Mutating a minibinder against bursicon-beta

The target is bursicon-beta from Littorinimorpha, possibly a single domain of it.

Target sequence: MVMTLTLTLTFTLTLHSAGAQGNDNCQLIPVRENIIKETTVLHLNRQVQASCSAEVNLHKCEGQCESKVIPSVRHARGFRRDCRCCKEGTIRTRTVPLTRCFHNGELLVGVMDMAEVSDLESCSCVSCMN

Starting binder sequence: NEVKEYKKGDNRIYKIPIDEEYAILLVFDEDTKELYPYNVDADLDVDDIDPGELGQPQFMENIDEVEELVEMVAEAFQ

Predicted structure:
Amino acid sequence: MVMTLTLTLTFTLTLHSAGAQGNDNCQLIPVRENIIKETTVLHLNRQVQASCSAEVNLHKCEGQCESKVIPSVRHARGFRRDCRCCKEGTIRTRTVPLTRCFHNGELLVGVMDMAEVSDLESCSCVSCMN
Amino acid sequence: NEVKEYKKGDNRIYKIPIDEEYAILLVFDEDTKELYPYNVDADLDVDDIDPGELGQPQFMENIDEVEELVEMVAEAFQ
Repeated sequence: MVMTLTLTLTFTLTLHSAGAQGNDNCQLIPVRENIIKETTVLHLNRQVQASCSAEVNLHKCEGQCESKVIPSVRHARGFRRDCRCCKEGTIRTRTVPLTRCFHNGELLVGVMDMAEVSDLESCSCVSCMN
Repeated sequence: NEVKEYKKGDNRIYKIPIDEEYAILLVFDEDTKELYPYNVDADLDVDDIDPGELGQPQFMENIDEVEELVEMVAEAFQ
């Protein structure tokens, strides 16, 4: 009896959330990314080719946006469609250290490079055509 | 990973120990906002060097928050 009631309540809330309201759910989510750069580094006073990498904490945009289909006599098949997608809002350029540099499969101890990455500061629902 | 900071002219210099043999030297030019990374001996005496004698690595421009970057490098070698 109690388990049936909880299941019914959960199902009802899920349906209400899934389609009822115009609440956008487009969120800035932390993510750990591996950044890799093919570059030239200074090793033993010589310039050598290396693959430098690091894992960094960045962000992604994830979620859902309200889309609408509205009756309209001015559109083909009688509907106007407003599609909105969860996309980047503002971005921040960050400098990140690349602390694992390999030359011919060998780790170059104490050799590093740096990279500029674009990280997300905000997310918003915008037209999918944009 | 104890980071040591030095000042030489327009340069702020951070020595980041890696192991008994090596350290990373981050040379930040406060005037140009450029950051130069070097691999150096762990026992390097920063007061006795001229950074220009260490060679020409890849460097980064427009560094606004050098202390944050120094902390990231130090953390990566813990």

Every structure and binding outcome here comes from prediction, and nothing has been measured.

The first mutant makes two changes in the binder's fourth strand, Leu35Arg and Asn39Gln. In the starting design, which serves as the parent sequence, Leu35 lies against target Met114 and Asn39 against target Gly110. The modelled interaction gets much weaker, and the mutations are dropped. The binder can no longer be placed reliably. A charged arginine beside a nonpolar methionine is a plausible cause, though the two changes are not separated.

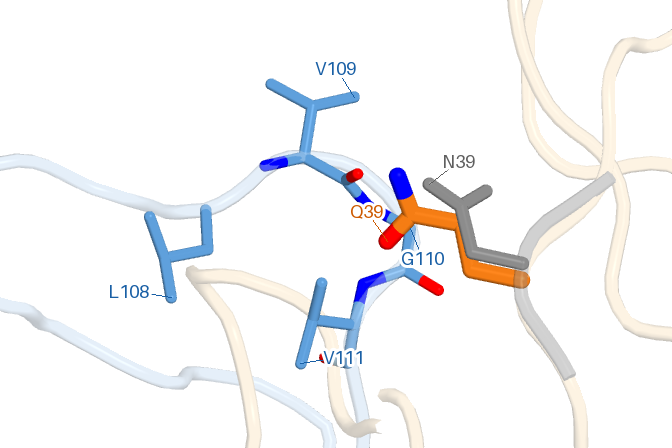
Asn39Gln overlaid on the parent pose near target Val109, Gly110 and Val111, with the old side chain gray, the new one orange and target residues blue. Only one of the repeated predictions is pictured each time, with dashes for its possible hydrogen bonds; the discussion ignores those that don't recur across predictions.

Ile24Val and Asn39Met alter two residues that rest on target Gly110, with the third-strand Ile24 also reaching target Met112. The result is a weaker modelled interaction, so the parent sequence stands. No dependable binding arrangement emerges. Valine may give up packing without offering anything in return, while methionine lacks the hydrogen-bonding amide of asparagine.

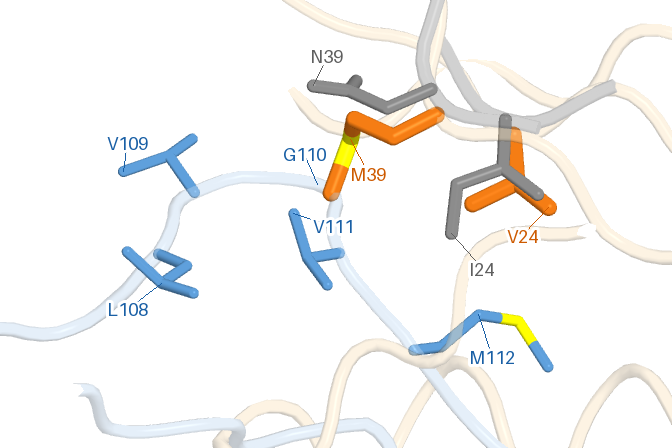
Asn39Met and Ile24Val overlaid on the parent pose beside target Leu108 through Met112.

In the binder's helix, Glu68Ser replaces a residue that grazes target Arg92, and Leu69Glu one that sits against target Thr95. The modelled interaction weakens sharply, and neither is kept. The binder's position becomes uncertain, perhaps because a carboxylate at position 69 must shed water to enter a largely nonpolar contact.

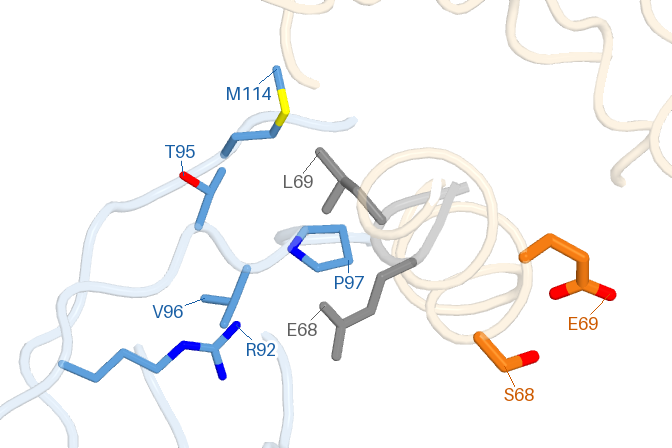
Leu69Glu and Glu68Ser overlaid on the parent pose near target Arg92, Thr95 and Pro97.

The next mutant pairs Gln58Ser with Leu69Phe. The loop residue Gln58 skims target Thr39, Thr40 and Asp113, while Leu69 meets target Thr95. The modelled interaction gets stronger, and this mutant becomes the parent sequence. Phe69 spreads across target Thr95, Val96, Pro97 and Met112, whereas Ser58 only brushes Met112. Binder Phe59 gains contact with target Met112 and Asp113, although binder Leu35 and Pro37 lose their packing against target Met114. The broad aromatic ring probably covers this patch better than leucine does, but the serine may also contribute.

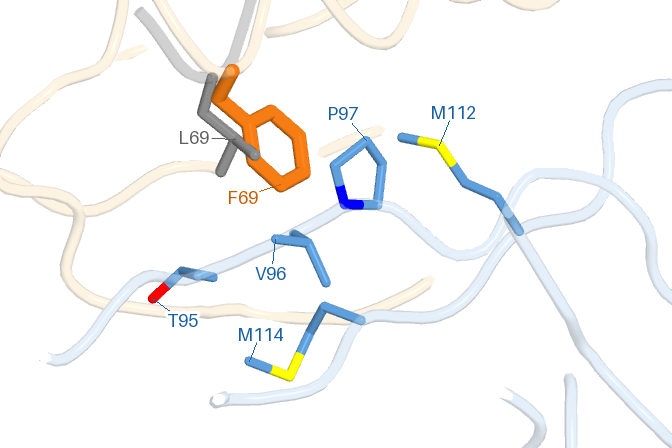
Leu69Phe with target Thr95, Val96, Pro97, Met112 and Met114.

Leu26Glu, Phe59Ile and Phe69Leu come together. Leu26 lightly touches target Met112, Phe59 lies along target Met112 to Met114, and Phe69 covers the patch around target Pro97. With a weaker modelled interaction, the mutant is set aside. It docks differently: Glu26 hydrogen-bonds to the backbone of target Gly110, but Ile59 and Leu69 have no lasting contact. Removing both rings may release the packing that holds the parent's orientation.

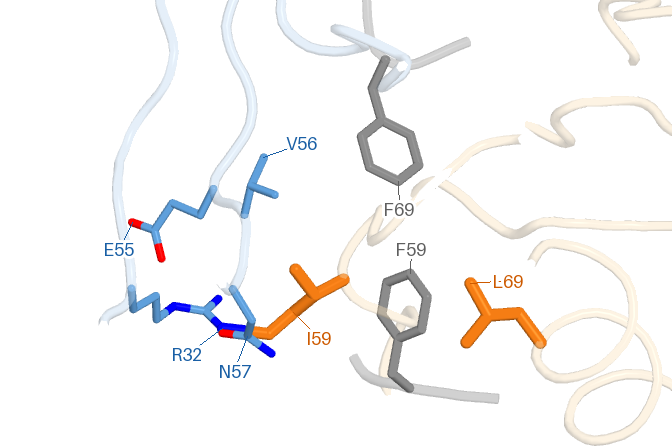
Phe59Ile and Phe69Leu near target Arg32, Glu55, Val56 and Asn57, with the parent overlaid on the new pose.

Phe59Tyr and Phe69Tyr add a hydroxyl to each of those rings, and Glu65Ser changes a loop residue that grazes target Arg92. The modelled interaction is far weaker, and the parent sequence stays. There is no trustworthy structure to inspect, but a hydroxyl at position 69 could be buried against nonpolar side chains without a hydrogen-bond partner.

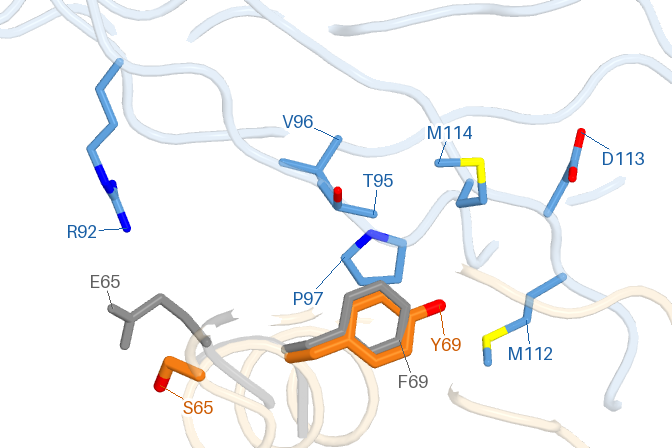
Phe69Tyr and Glu65Ser overlaid on the parent pose near target Arg92, Thr95, Pro97 and Met112.

Gln56Ser shortens a loop residue lying on target Leu42, while Met72Pro replaces a helix residue that contacts target Val56, Val96 and Pro97. Together they greatly weaken the modelled interaction and are discarded. The binder finds no clear placement. Proline is the likelier culprit, since it removes a long nonpolar side chain and interrupts the helix's backbone hydrogen bonding.

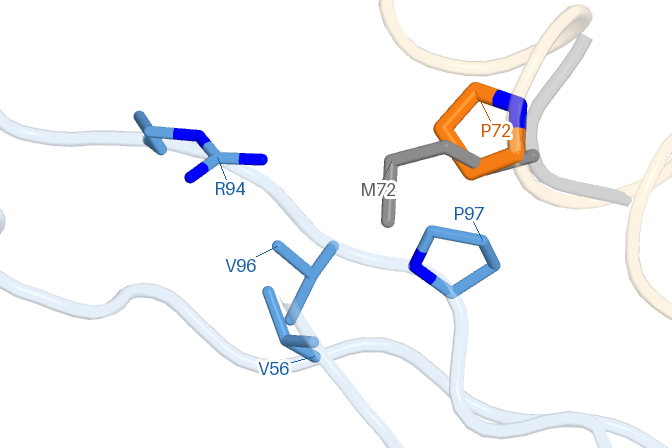
Met72Pro with target Val56, Arg94, Val96 and Pro97.

Glu68Val, Phe69Tyr and Val73Leu all fall in the helix. In the parent sequence, Glu68 forms salt bridges with target Arg92 and Arg94, and both Phe69 and Val73 press on target Pro97 and Met112. The modelled interaction gets much weaker, and none is retained. The new contacts cannot be read with confidence. Lost charge pairing, a buried hydroxyl and crowding at position 73 are all possible causes.

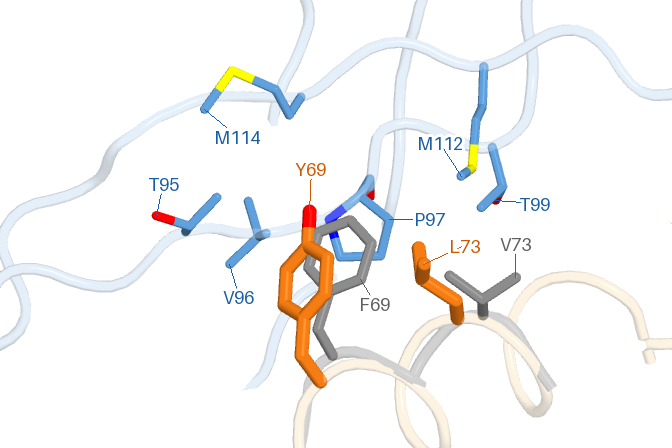
Phe69Tyr and Val73Leu overlaid on the parent pose near target Thr95, Pro97, Thr99 and Met112.

Two binder loop residues change in Leu44Phe and Ile63Ser. The leucine has no regular contact with the target, whereas the isoleucine leans on target Thr95. A large loss of modelled interaction follows, leaving the parent sequence in place. The docking is unresolved. Serine may be too small and polar to replace the isoleucine, or phenylalanine may disturb the binder's own fold.

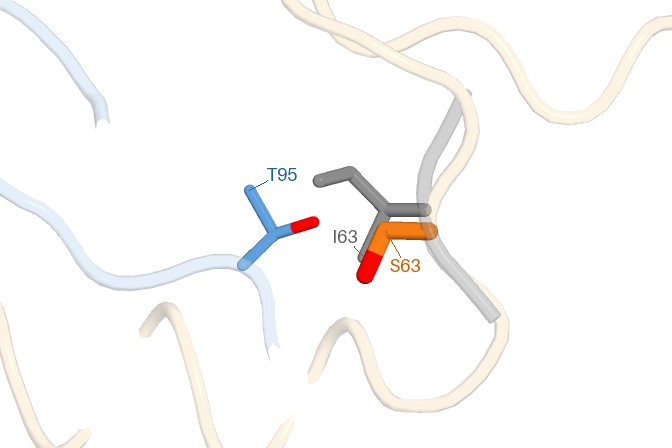
Ile63Ser overlaid on the parent pose beside target Thr95.

Another mutant combines Asp41Glu, Gln56Ser and Phe59His. Asp41 has no steady partner, Gln56 rests on target Leu42, and Phe59 on target Met112 to Met114. The modelled interaction is essentially unchanged, and the mutant is not adopted. Glu41 remains unengaged, and Ser56 and His59 make only glancing contacts. The binder shifts, however, bringing its Ile18, Tyr22 and Pro37 against target Gly110, Leu44 and Met114, respectively. These gains may offset the lost loop packing.

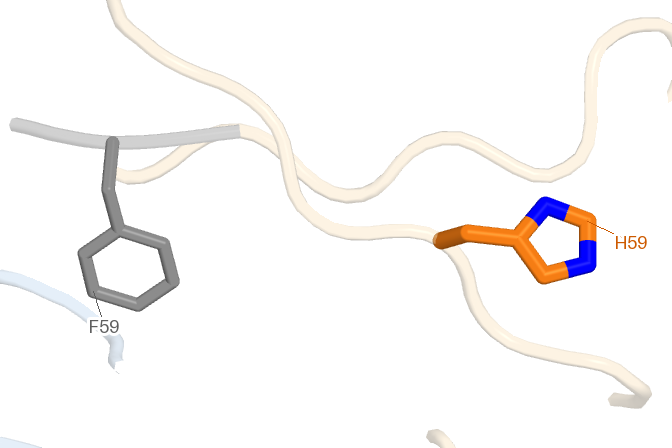
Phe59His, with the parent overlaid on the new pose and no target residue near enough to draw.

Ile24Phe and Val73Arg enlarge two residues that meet target Met112, with Val73 also touching target Pro97. The modelled interaction becomes far weaker, so both are dropped. No reliable complex is predicted. Space around the methionine is probably limited, and arginine would also bring charge onto a nonpolar surface.

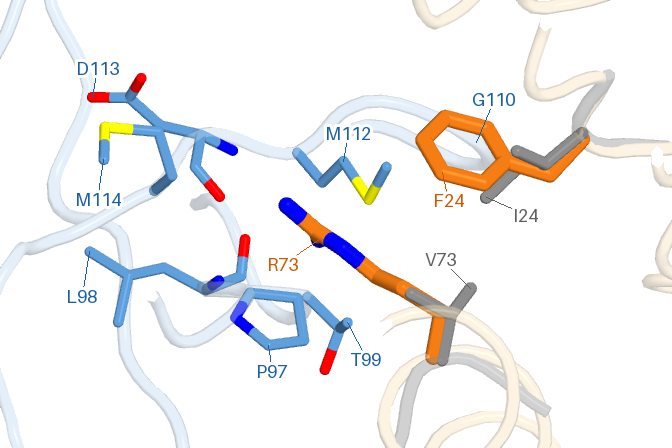
Val73Arg and Ile24Phe overlaid on the parent pose near target Pro97, Gly110 and Met112.

Glu61Asp, Glu65Gln and Val73Phe follow. Glu61 lies on target Met114 near the like-charged target Glu116, Glu65 grazes target Arg92, and Val73 sits against target Pro97 and Met112. This mutant has a much weaker modelled interaction and is not kept. Its placement is doubtful. Leucine, arginine and phenylalanine at position 73 have each accompanied a large loss, which suggests a tight space, although none is tested alone.

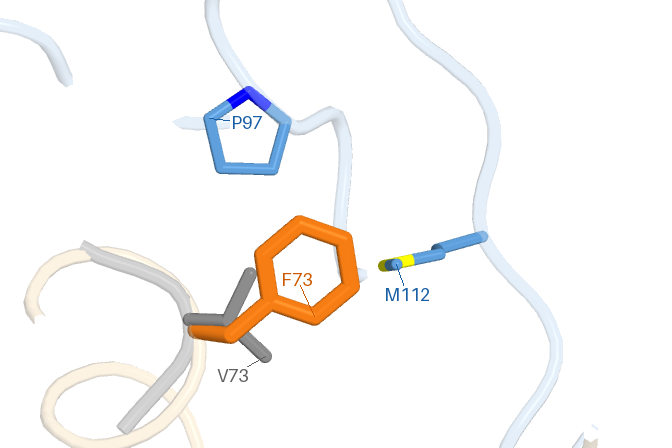
Val73Phe overlaid on the parent pose beside target Pro97 and Met112.

Ile24Thr and Phe59Tyr introduce hydroxyls where Ile24 contacts target Met112 and Phe59 contacts target Met112 to Met114. The modelled interaction strengthens, and both mutations enter the parent sequence. Thr24 keeps the methionine contact and adds a hydrogen bond to the backbone of target Gly110, while Tyr59 merely brushes target Met114. The binder shifts so that its Tyr22 meets target Val109, its Tyr38 meets target Leu42, and its Asn39 hydrogen-bonds to target His43. Binder Glu61 also leaves target Met114 and Glu116. Threonine plausibly suits a site that offers both a nonpolar side chain and exposed backbone, though relief of charge repulsion may help too.

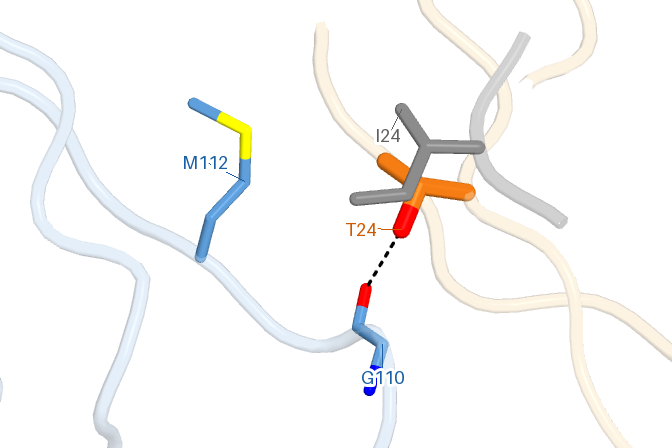
Ile24Thr with target Gly110 and Met112.

On the binder's fourth strand, Glu34Lys reverses a charge that has no steady target partner, and Tyr38Gln replaces the ring lying on target Leu42. The modelled interaction holds about level, and the parent sequence is retained. Lys34 stays unengaged and Gln38 still reaches the leucine, so that contact does not appear to require a ring.

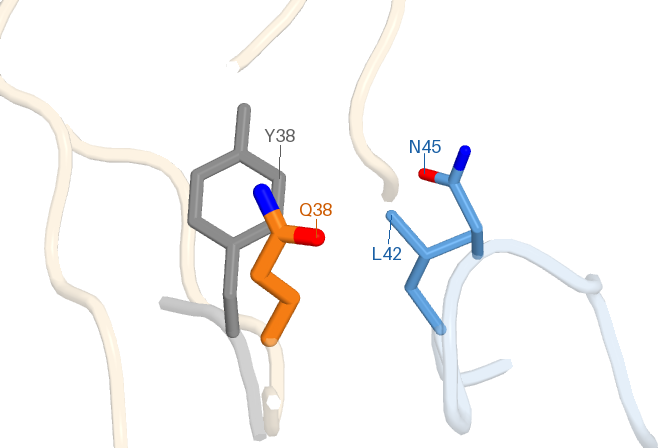
Tyr38Gln with target Leu42 and Asn45.

Leu26His and Leu35Phe alter residues that skim target Met112 and Met114, respectively, while Phe69Pro removes the ring now resting on target Thr95, Pro97 and Met114. The modelled interaction weakens greatly, and the mutant is discarded. With no dependable arrangement, the cause is uncertain, but proline probably both distorts the helix and leaves the patch uncovered.

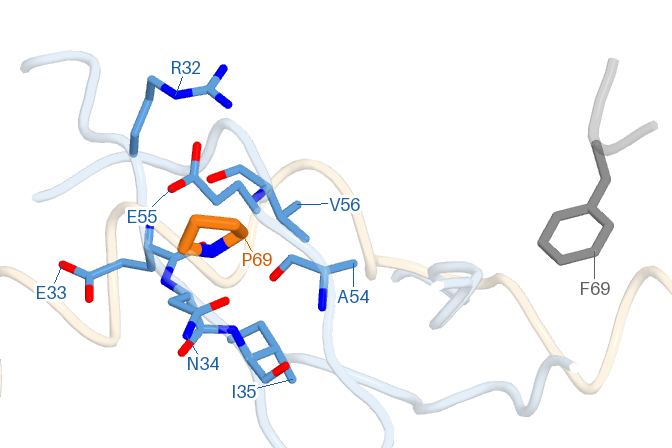
Phe69Pro overlaid on the parent pose, with target Arg32 through Ile35 and Ala54 through Val56.

Thr24Ile and Phe69Leu restore two starting residues, alongside Leu54Gly. Thr24 hydrogen-bonds to target Gly110, Phe69 covers target Thr95, Pro97 and Met114, and the loop residue Leu54 grazes target Leu42 and Asn45. The modelled interaction is much weaker, so the parent sequence stands. In a shifted complex, Ile24 touches target Gly110 and Met112 without the hydrogen bond, Leu69 misses target Pro97, and Gly54 still brushes target Leu42. These losses support a role for the threonine and phenylalanine without showing which matters more.

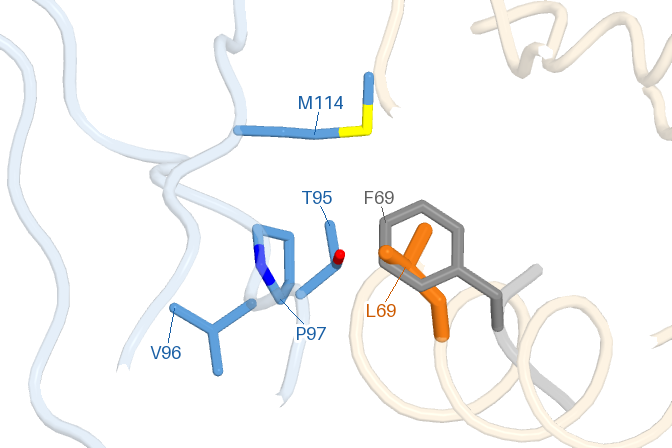
Phe69Leu with target Thr95, Val96, Pro97 and Met114.

Leu54Gly is next combined with Asp29Asn and Gln56Ser. Leu54 has only its light contacts, Asp29 has no lasting ones, and Gln56 makes a backbone hydrogen bond with target Gln47. Little changes in the strength of the modelled interaction, and the mutations are not carried forward. Gly54 skims target Leu42, Ser56 skims target Asp113 and Met114, and Asn29 stays unengaged. This loop seems tolerant, which makes glycine a less likely cause of the preceding loss.

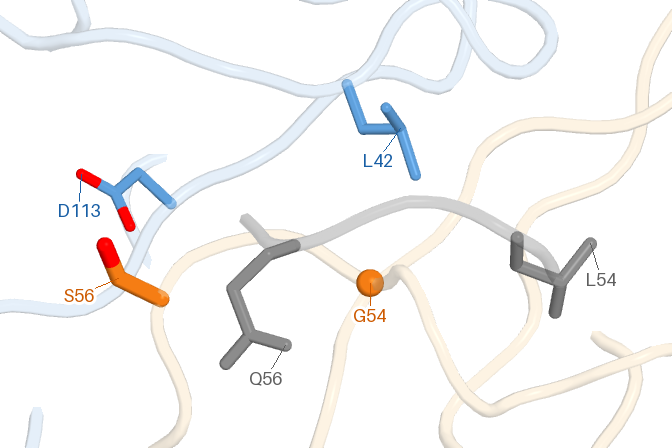
Gln56Ser and Leu54Gly near target Leu42 and Asp113, with the parent overlaid on the new pose.

Leu35Ile, Asn39Gln and Ala74Val are made together. Leu35 grazes target Met114, Asn39 hydrogen-bonds to target His43 and lies on target Gly110 and Val111, and Ala74 in the helix has no steady contact. The modelled interaction gets stronger, making this the parent sequence. Ile35 settles against target Met114. Gln39 keeps the asparagine's contacts and adds hydrogen bonds to the backbone of target Leu44 and Val109, while Val74 remains unengaged. Glutamine's extra length probably lets it bridge two target loops, though no mutation is isolated. Its presence here also points to Arg35 as the likelier problem in the first mutant.

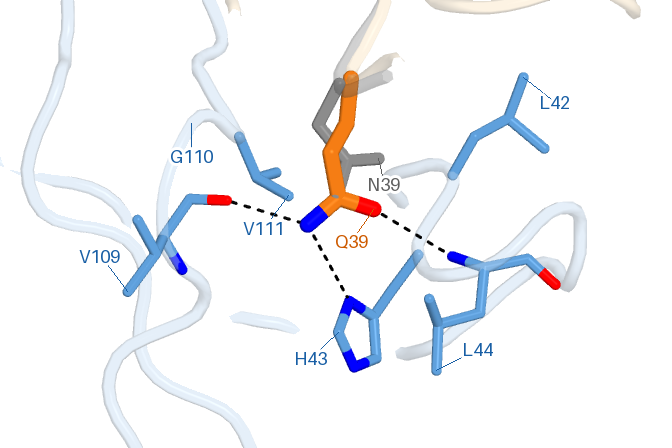
Asn39Gln with target Leu42 through Leu44 and Val109 through Val111.

Asp10Asn and Asp19Asn neutralize two binder loop residues, of which only Asp19 grazes the target, at Val109. The modelled interaction stays about the same, and the parent sequence is kept. Asn19 makes the same light contact and Asn10 has no steady one, suggesting that these charges matter little.

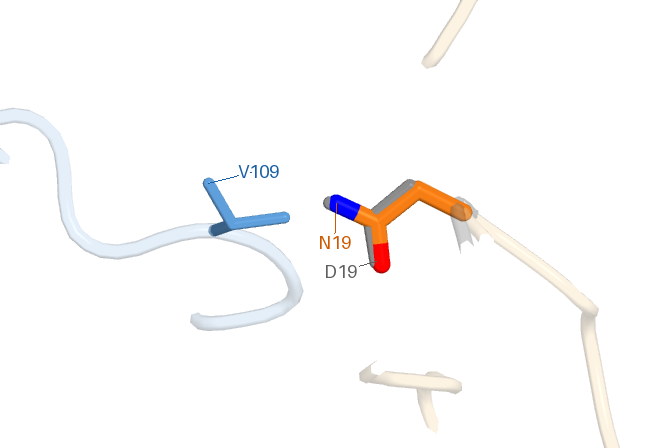
Asp19Asn beside target Val109.

The best design carries Ile24Thr, Leu35Ile, Asn39Gln, Gln58Ser, Phe59Tyr, Leu69Phe and Ala74Val. Its modelled interaction is far stronger than that of the starting binder, and its interface is predicted with confidence.

Final binder sequence: NEVKEYKKGDNRIYKIPIDEEYATLLVFDEDTKEIYPYQVDADLDVDDIDPGELGQPSYMENIDEVEEFVEMVVEAFQ

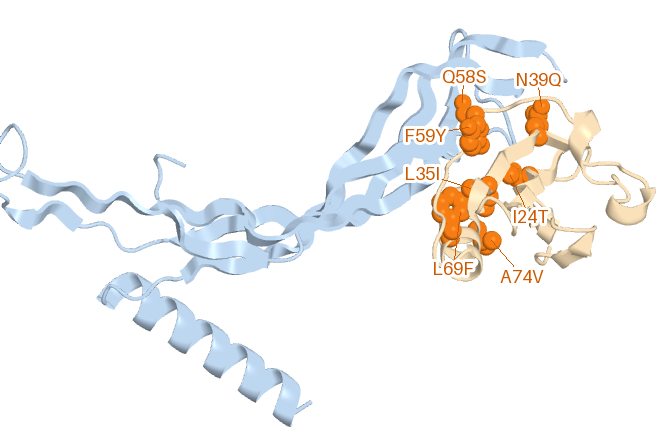
The whole final complex, with the target pale blue, the binder pale orange and side chains that differ from the start as orange spheres.

The predictions favor a binder that covers the target's Thr95, Pro97, Thr99, Met112 and Met114 with closely fitted nonpolar side chains. The binder's helix supplies much of this through phenylalanine at 69, methionine at 72 and a compact valine at 73, with Ala76 and Phe77 extending the contact. Binder Leu26, Ile35, Pro37, Met60 and Ile63 complete the surface. At the target loops around Leu44 and Gly110, the predictions favor neutral polar side chains that can hydrogen-bond to backbone, namely threonine at binder position 24 and glutamine at 39.

They disfavor proline in the helix, charge at binder positions 35, 69 or 73, tyrosine at 69, and added bulk at 73, although each of these is seen only alongside other mutations. Binder positions 10, 19, 29, 34, 38 and 41, and loop positions 54, 56 and 59, appear more forgiving.